# Editing a minibinder against UPF0179 protein Msm_0285

The target is UPF0179 protein Msm_0285 from Methanobrevibacter smithii.

Target sequence: MITLIGKDLAKKGNEFIFYGSVDECENCRFKASCVDSLEKNRKYKIIDVRDNEQKCPVHAENTVIPVEVDRSNITLLSSSKSIFEGSTFSYESADCDEECEYYDYCFPEGLVDGDKCIVLKNHGKHKGECKKGYKLNKLTLGFVI

Starting binder: DLRIYKVLRMLRKYFEVFQLADLGDNHYQILARDEDGKHWLIDIRFPDDPHDDRPRIVLRQLNN

Predicted complex (target, then binder):
């Protein structure tokens, strides 16, 4: 999919999480191909960079570049029973305490409940203790539209 | 790098965050708006040592 991103960020392989647009975007002529092309709270990876600069009041140096993006893969500790490569499931976050030492490993930013995931790689069983008693595997997830 | 999420949680107390970018080499940038409606680029760099979680943070007010 196509979006526009700050010139400093526009490199193949860079990643970003989109949390929402600002009021300045509501009347922007690129709204449909920039902020409306993205879903909130999702992580994206730049896979191609176009060469047309455009002005933007929001991004650094007031300059954006069109880029092609895909959803980034996300690696996490998962209690999903769908653990084999090629398996699909809907992401559902467990109810866990933010004070858990593994919290940020289990609940990375960049995906939301209901996202349809595919297991790209299973790195194995997590050896640390889960205070909730979940059996955790370290998975790398891709996303299906 | 999980060190960024601690900084992000702290920043959300003072800013509405619109974008978090990972530029590699322990370097992040955040686009945010403060309570006065001013827009900021927040540049965040971490040491190479993952046990050193002290970020270098530079705030740059954006035009408009």
């Amino acid at each position: 999919m196509i979006t526009l991103i700050g010139k400093d960020l526009a490199k193949k392989g860079n990643e970003f999480i989109f949390y929402g647009s600002v009021d300045e975007c509501e009347n922007c002529r690129f709204k449909a191909s920039c902020v409306d092309s993205l879903e909130k709270n999702r992580k994206y990876k730049i896979i191609d960079v176009r060469d047309n600069e455009q002005k933007c009041p929001v991004h650094a140096e007031n300059t954006v570049i069109p880029v092609e993006v895909d959803r980034s893969n996300i690696t996490l500790l998962s209690s999903s029973k769908s653990i084999f490569e090629g398996s699909t499931f809907s992401y559902e976050s467990a109810d866990c305490d933010e004070e858990c030492e593994y919290y940020d490993y289990c609940f990375p930013e960049g995906l939301v409940d209901g996202d349809k995931c595919i297991v790209l790689k299973n790195h194995g069983k997590h050896k640390g203790e889960c205070k909730k008693g979940y059996k955790l595997n370290k998975l790398t997830l891709g996303f299906v539209i | 790098d999980l060190r960024i999420y601690k900084v992000l949680r702290m920043l959300r107390k003072y800013f509405e965050v619109f974008q978090l970018a990972d530029l590699g080499d322990n370097h992040y940038q955040i686009l945010a708006r403060d309570e006065d409606g001013k827009h900021w680029l927040i540049d965040i760099r971490f040491p190479d040592d993952p046990h050193d979680d002290r970020p270098r943070i530079v705030l740059r007010q954006l035009n408009n």

Every structure and change in binding described here is a computational prediction, unconfirmed by measurement.

## Mutant 1

The starting binder, our first template, gets L to P at position 2 and Q to D at position 29. L2 rests against target D104 and Y105, while Q29 grazes target L9.

The score is essentially unchanged, so the template stays. P2 keeps only target Y105, and D29 sits near the similarly charged target D8. Both look unfavorable, yet no net cost shows.

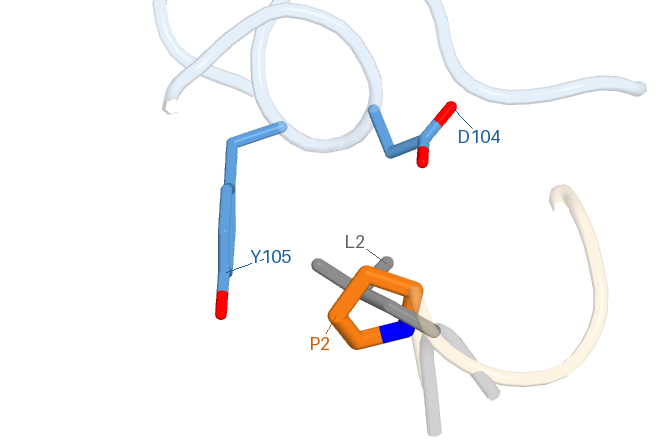
L to P at position 2, with the old side chain gray, the new one orange, and target D104 and Y105 blue. The close-ups each come from a single predicted structure, whose polar contacts are dashed; the text goes by what most predictions agree on, which may be fewer bonds.

## Mutant 2

The edits are D to H at position 22 and N to Q at position 63. D22 pairs backbones with target E15 despite their like charges; N63 brushes target P57 and N62.

A slight predicted loss rules them out. H22 preserves the pairing without the repulsion, and the Q63 backbone hydrogen-bonds to target N62, so the contacts don't explain the decline.

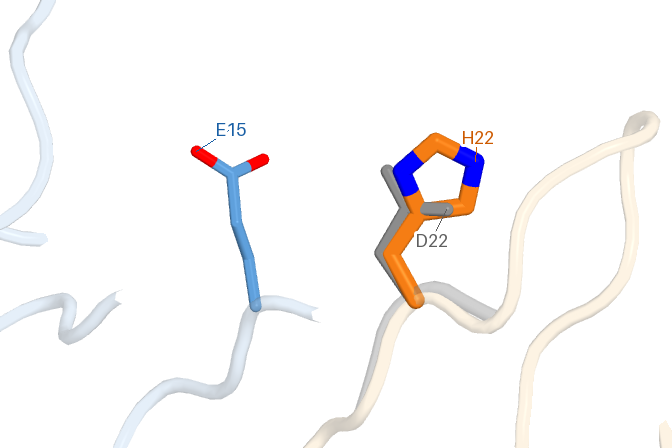
D to H at position 22, beside target E15.

## Mutant 3

Here we have F to V at position 18 and L to A at position 31. F18 pairs backbones with target Y19 and covers target S21 and V22. L31 leans on target H59.

This mutant is far inferior by the score and is dropped. V18 keeps the pairing but shifts its packing to target V58, while A31 hardly reaches the target. Shrinking both side chains together probably leaves the interface underfilled.

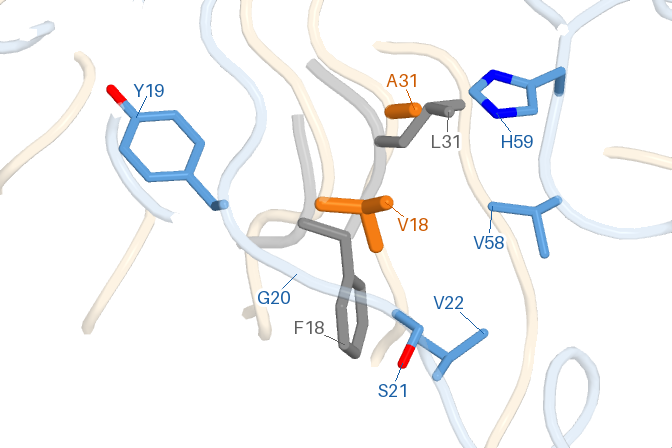
F to V at position 18 and L to A at position 31, with target Y19, S21, V22, V58 and H59.

## Mutant 4

R to K at position 12 comes with N to S at position 63. R12 lies against target Y19 and salt-bridges target E109; N63 skims target P57 and N62.

Predicted binding holds level, and neither edit is kept. K12 reproduces both contacts, as suits another long, positive side chain, and the S63 backbone bonds to target N62.

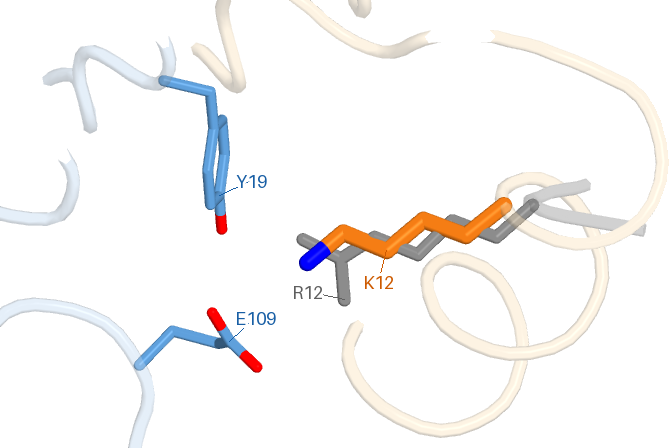
R to K at position 12, with target Y19 and E109.

## Mutant 5

This one pairs L to T at position 2 with H to I at position 39. L2 contacts target D104 and Y105, and H39 contacts target V22.

It is superior by the score and becomes the template. T2 retains both partners, while I39 and binder F18 now meet target V58. Better hydrophobic packing around that valine is a plausible reason, though neither edit is tested alone.

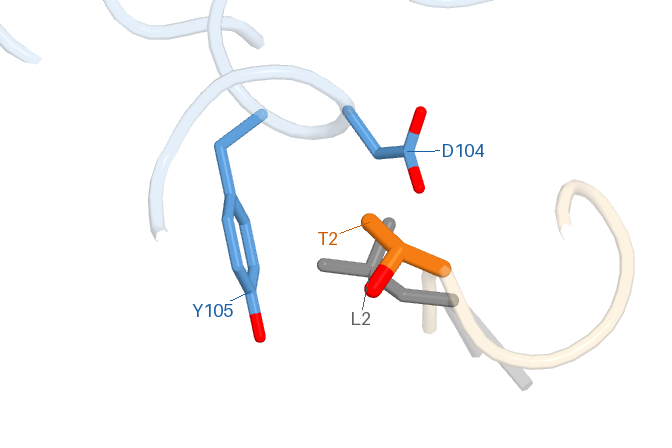
L to T at position 2, with target D104 and Y105.

## Mutant 6

The binder's first strand takes L to D at position 20 and D to N at position 22. L20 and D22 make backbone hydrogen bonds to target I17 and E15, respectively.

The predicted loss is large, and both edits are discarded. The backbone bonds survive and D20 touches target Y19, but packing on target V58 and P108 thins. The likely problem is a carboxylate, which is costly to strip of water, in a fairly nonpolar spot near acidic target E109. N22 could also contribute.

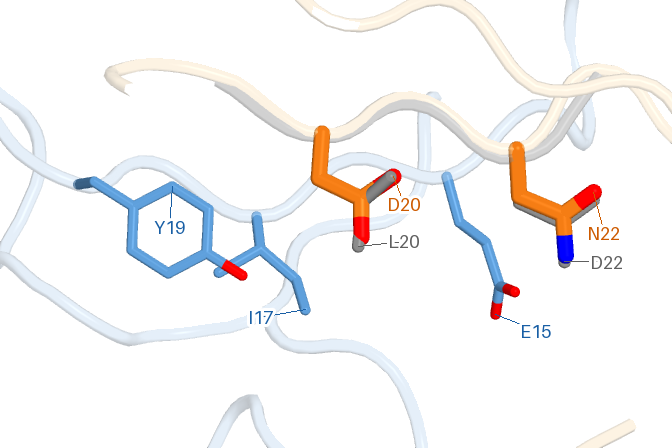
L to D at position 20 and D to N at position 22, with target E15, I17 and Y19.

## Mutant 7

Next are Q to Y at position 19 and L to M at position 62. Q19 sits loosely by target I5, F16 and H59, among others; L62 contacts target H59 and A60.

The score barely moves, so the template stands. The new tyrosine nestles against target I5, F16, F18 and H59, while M62 keeps only target A60. The edits may offset each other, or the extra packing may be worth little.

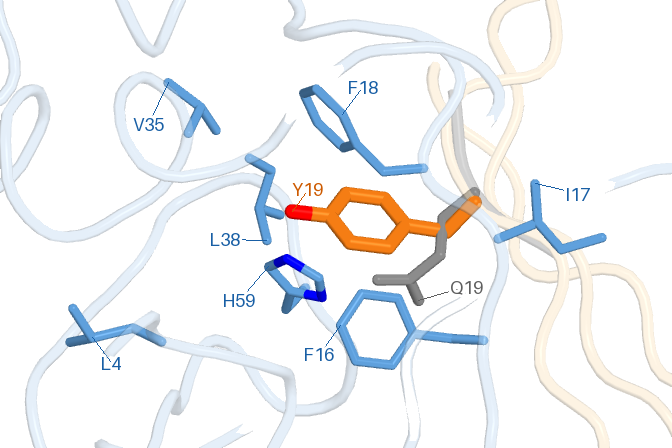
Q to Y at position 19, with target residues including F16, I17, F18 and H59.

## Mutant 8

L to R at position 20 joins L to N at position 31. L20 pairs backbones with target I17, and L31 touches target H59.

The result is a predicted tie, and neither edit carries forward. R20 keeps the pairing, lies along target I17 and Y19, and salt-bridges target E109, albeit near positive target K43. N31 bonds to the backbone of target V58. Arginine's long aliphatic stem may stand in for leucine.

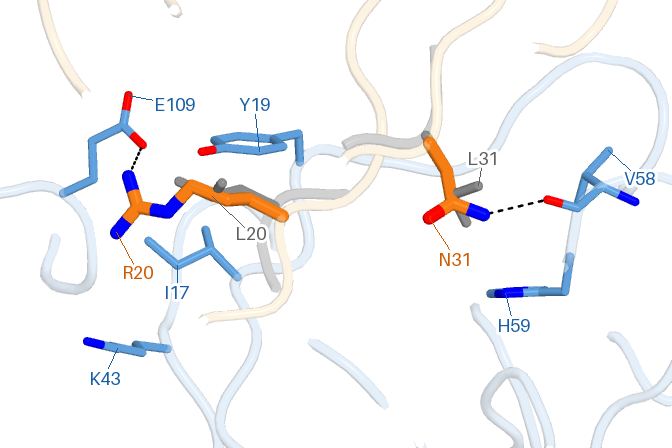
L to R at position 20 and L to N at position 31, with target I17, Y19, K43, V58, H59 and E109.

## Mutant 9

The edits are Q to H at position 29 and E to K at position 35. Q29 only grazes target L9, and loop residue E35 has no lasting target contact.

A predicted gain makes this the template. H29 both hydrogen-bonds to and rests against target D8, and binder R33 switches its salt bridge from target D23 to E24. The histidine may anchor this edge, but K35, though it has no steady partner, could help through long-range attraction to an acidic site.

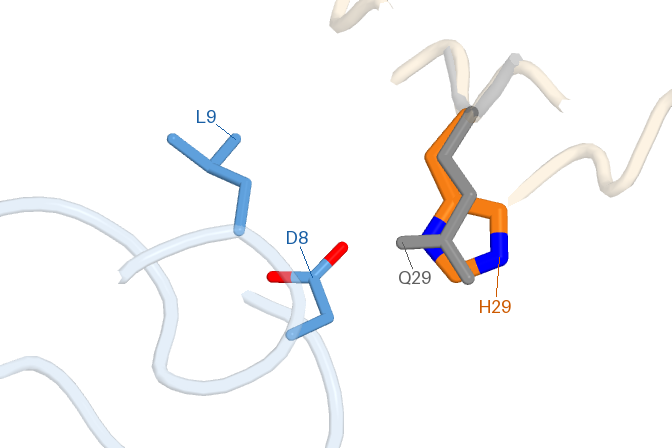
Q to H at position 29, with target D8 and L9.

## Mutant 10

D to Q at position 22 accompanies I to H at position 39. D22 pairs with target E15, and I39 sits on target V58.

The mutant is inferior by the score and is set aside. Q22 keeps the backbone bond, H39 returns to target V22, and binder F18 also leaves target V58. This mirrors mutant 5, supporting the inference that isoleucine suits position 39 better.

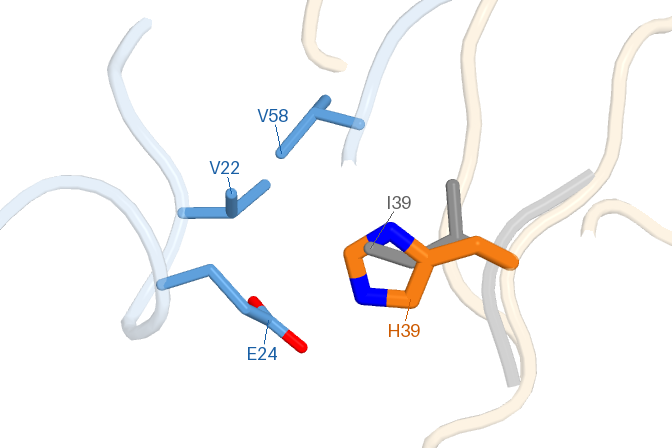
I to H at position 39, with target V22, E24 and V58.

## Mutant 11

This mutant combines A to G at position 21, P to M at position 47 and P to A at position 55. A21 touches target L9; neither proline steadily contacts the target.

It is slightly superior by the score, and all three edits enter the template. G21 makes only glancing contacts, M47 and A55 stay off the interface, and binder L23 picks up target D8. A subtle backbone adjustment is possible, but the contacts give no clear explanation.

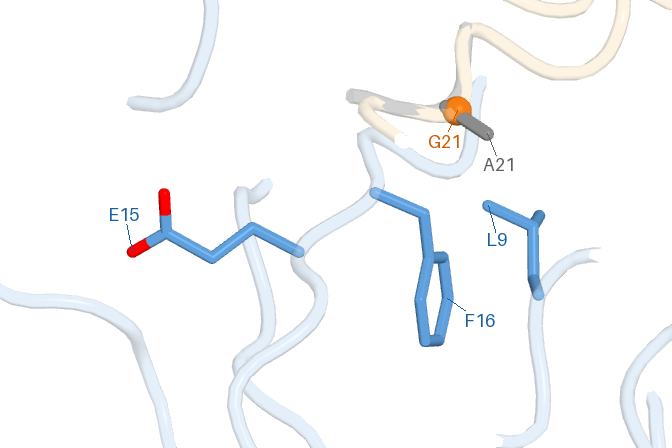
A to G at position 21, with target L9, E15 and F16.

## Mutant 12

Now come T to M at position 2, L to H at position 20 and L to I at position 23. T2 contacts target D104 and Y105, L20 lies on target I17, and L23 spans target D8 and L9.

A predicted loss leaves the template in place. M2 keeps its partners and H20 adds target Y19, but I23 loses target D8. A rigid, polar ring may fit position 20 less well than leucine or flexible arginine, although the edits cannot be separated.

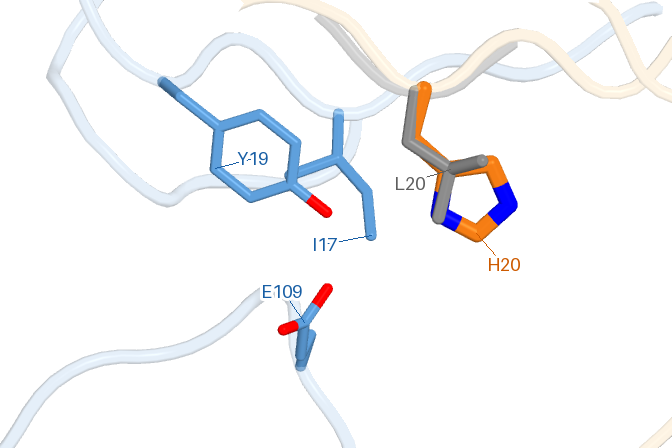
L to H at position 20, with target I17, Y19 and E109.

## Mutant 13

The binder receives W to F at position 40, R to T at position 56 and V to T at position 58. None of these strand residues steadily touches the target.

The score is about level, and the edits are not kept. No contacts change, consistent with positions outside the interface.

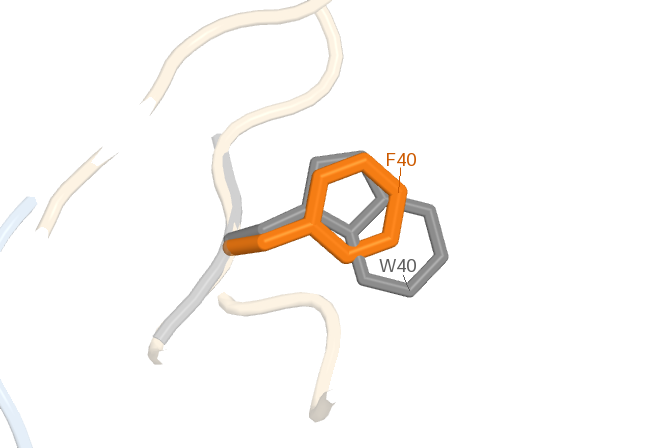
W to F at position 40, with no target residue close enough to draw.

## Mutant 14

R to T at position 56 is now paired with R to E at position 60. Neither arginine has a stable target partner.

There is no appreciable predicted change, so the template remains. The replacements also stay clear of the target, suggesting that making the binder more negative matters little at these positions.

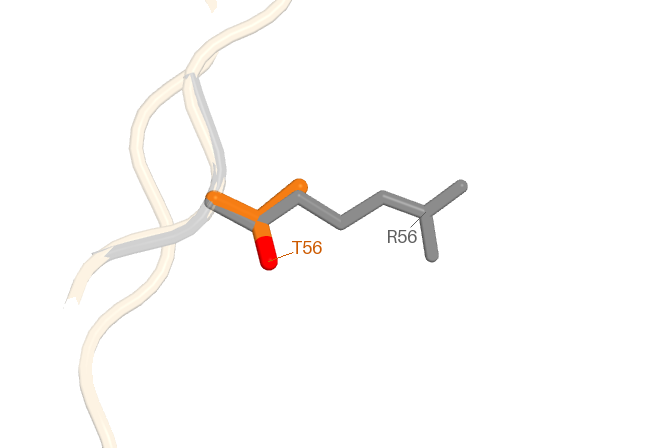
R to T at position 56, with no target residue in drawing range.

## Mutant 15

The edits are Q to H at position 19, D to R at position 22 and R to Y at position 33. Q19 hovers near target I5, F16 and H59, D22 pairs with target E15, and R33 now just brushes target D23.

The combination is inferior by the score and is rejected. H19 settles onto those three neighbors, R22 salt-bridges target E15, and Y33 meets target V22 and hydrogen-bonds to target E24. Meanwhile, binder L8 loses target E109 and binder L62 loses target H59. Those losses might outweigh the additions, but the contacts don't settle it.

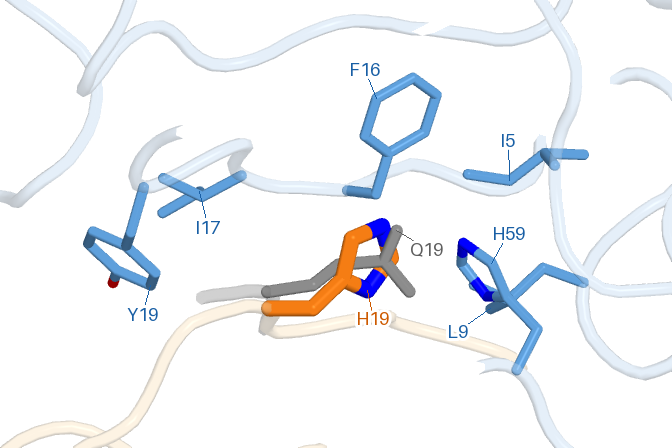
Q to H at position 19, with target residues including I5, F16 and H59.

## Mutant 16

R to K at position 12 returns, with F to L at position 46 and D to A at position 48. Only R12 engages the target, at Y19 and E109.

The mutant ties by the score and is not adopted. This time K12 scarcely reaches either partner, hinting that this salt bridge is dispensable.

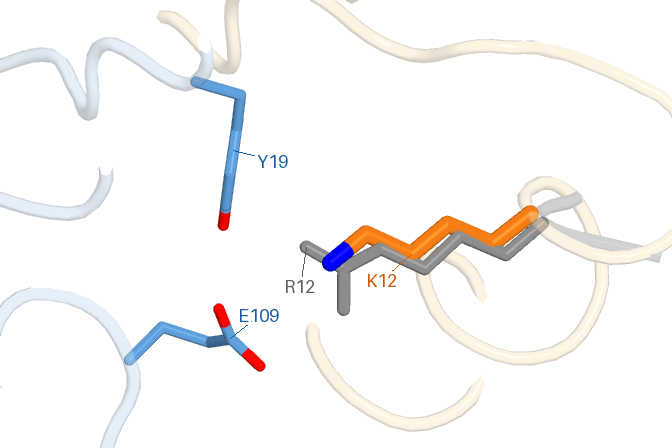
R to K at position 12, near target Y19 and E109.

## Mutant 17

D to Y at position 22 goes with L to F at position 41. D22 pairs with target E15, and L41 rests on target A60.

Predicted binding is much the same, so the template is retained. Both aromatics preserve the old contacts. Again, removing the acid beside target E15 brings no evident benefit, perhaps because the backbone bond is what counts.

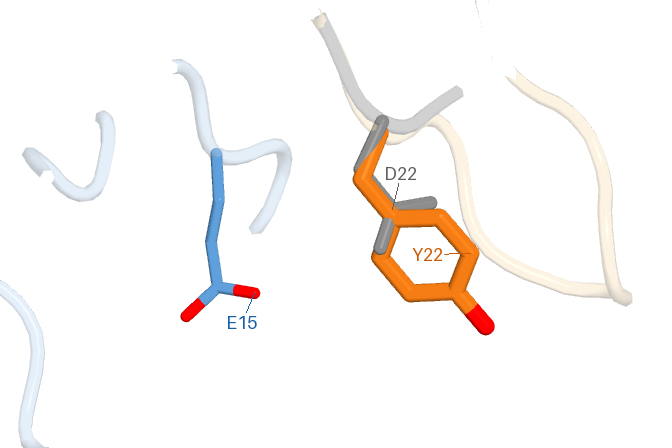
D to Y at position 22, beside target E15.

## Mutant 18

Here the edits are T to R at position 2, F to I at position 18 and L to V at position 62. T2 touches target D104 and Y105; F18 pairs with target Y19 and covers target V22 and V58; L62 meets target V58 and H59.

The score shows no real difference, and nothing is carried forward. R2 adds a salt bridge to target D104 and a bond to the backbone of target E101, while I18 loses target V58 and V62 loses target H59. Polar gains may balance the thinner packing.

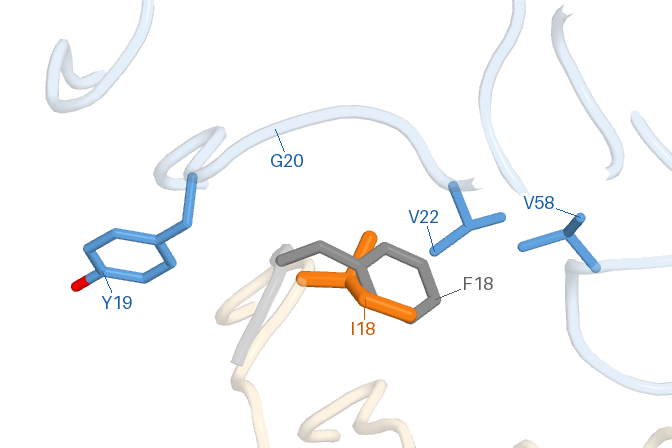
F to I at position 18, with target Y19, G20, V22 and V58.

## Mutant 19

W to F at position 40 is combined with F to L at position 46. Neither old residue has a persistent target contact.

The outcome is neutral by the score, leaving the template unchanged. Both replacements remain hydrophobic and off the interface, and the contact shifts elsewhere apparently matter little.

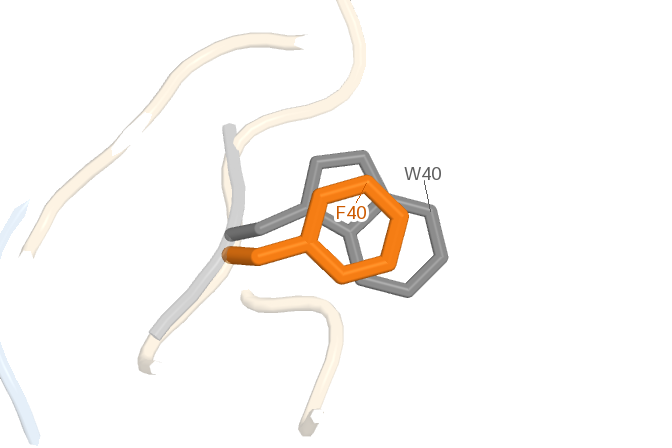
W to F at position 40, with no target residue near enough to show.

## The best design and what the target wants

The best design is mutant 11, far superior to the start by the score and with a confidently predicted interface. It carries T2 and I39 from mutant 5, H29 and K35 from mutant 9, and its own G21, M47 and A55.

Final binder: DTRIYKVLRMLRKYFEVFQLGDLGDNHYHILARDKDGKIWLIDIRFMDDPHDDRARIVLRQLNN

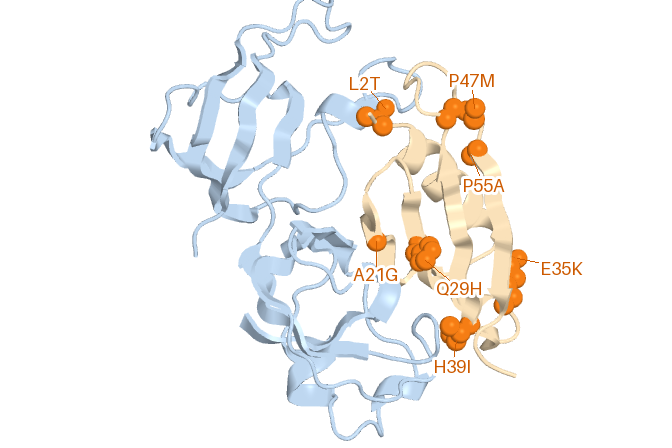
The whole final complex, with the target pale blue, the binder pale orange, and side chains that differ from the start as orange spheres.

The predictions favor a binder strand whose positions 18, 20 and 22 pair backbones with target Y19, I17 and E15. Position 18 suits a sizable hydrophobic residue, position 20 suits leucine and may accept arginine, and no mutant replacing D22 comes out ahead. Alongside, nonpolar binder residues L31, I39, L41 and L62 cover target V58, H59 and A60, while H29 offers target D8 a hydrogen bond.

Binder T2 and helix residues Y5, L8, R9 and R12 meet the acidic patch around target D104 and E109, with some latitude at positions 2 and 12.

With the caveat that edits always come in groups, the predictions argue against shrinking positions 18 and 31 together, putting aspartate or histidine at position 20, or restoring histidine at position 39. They favor preserving the nonpolar packing around the paired strand over simply adding salt bridges.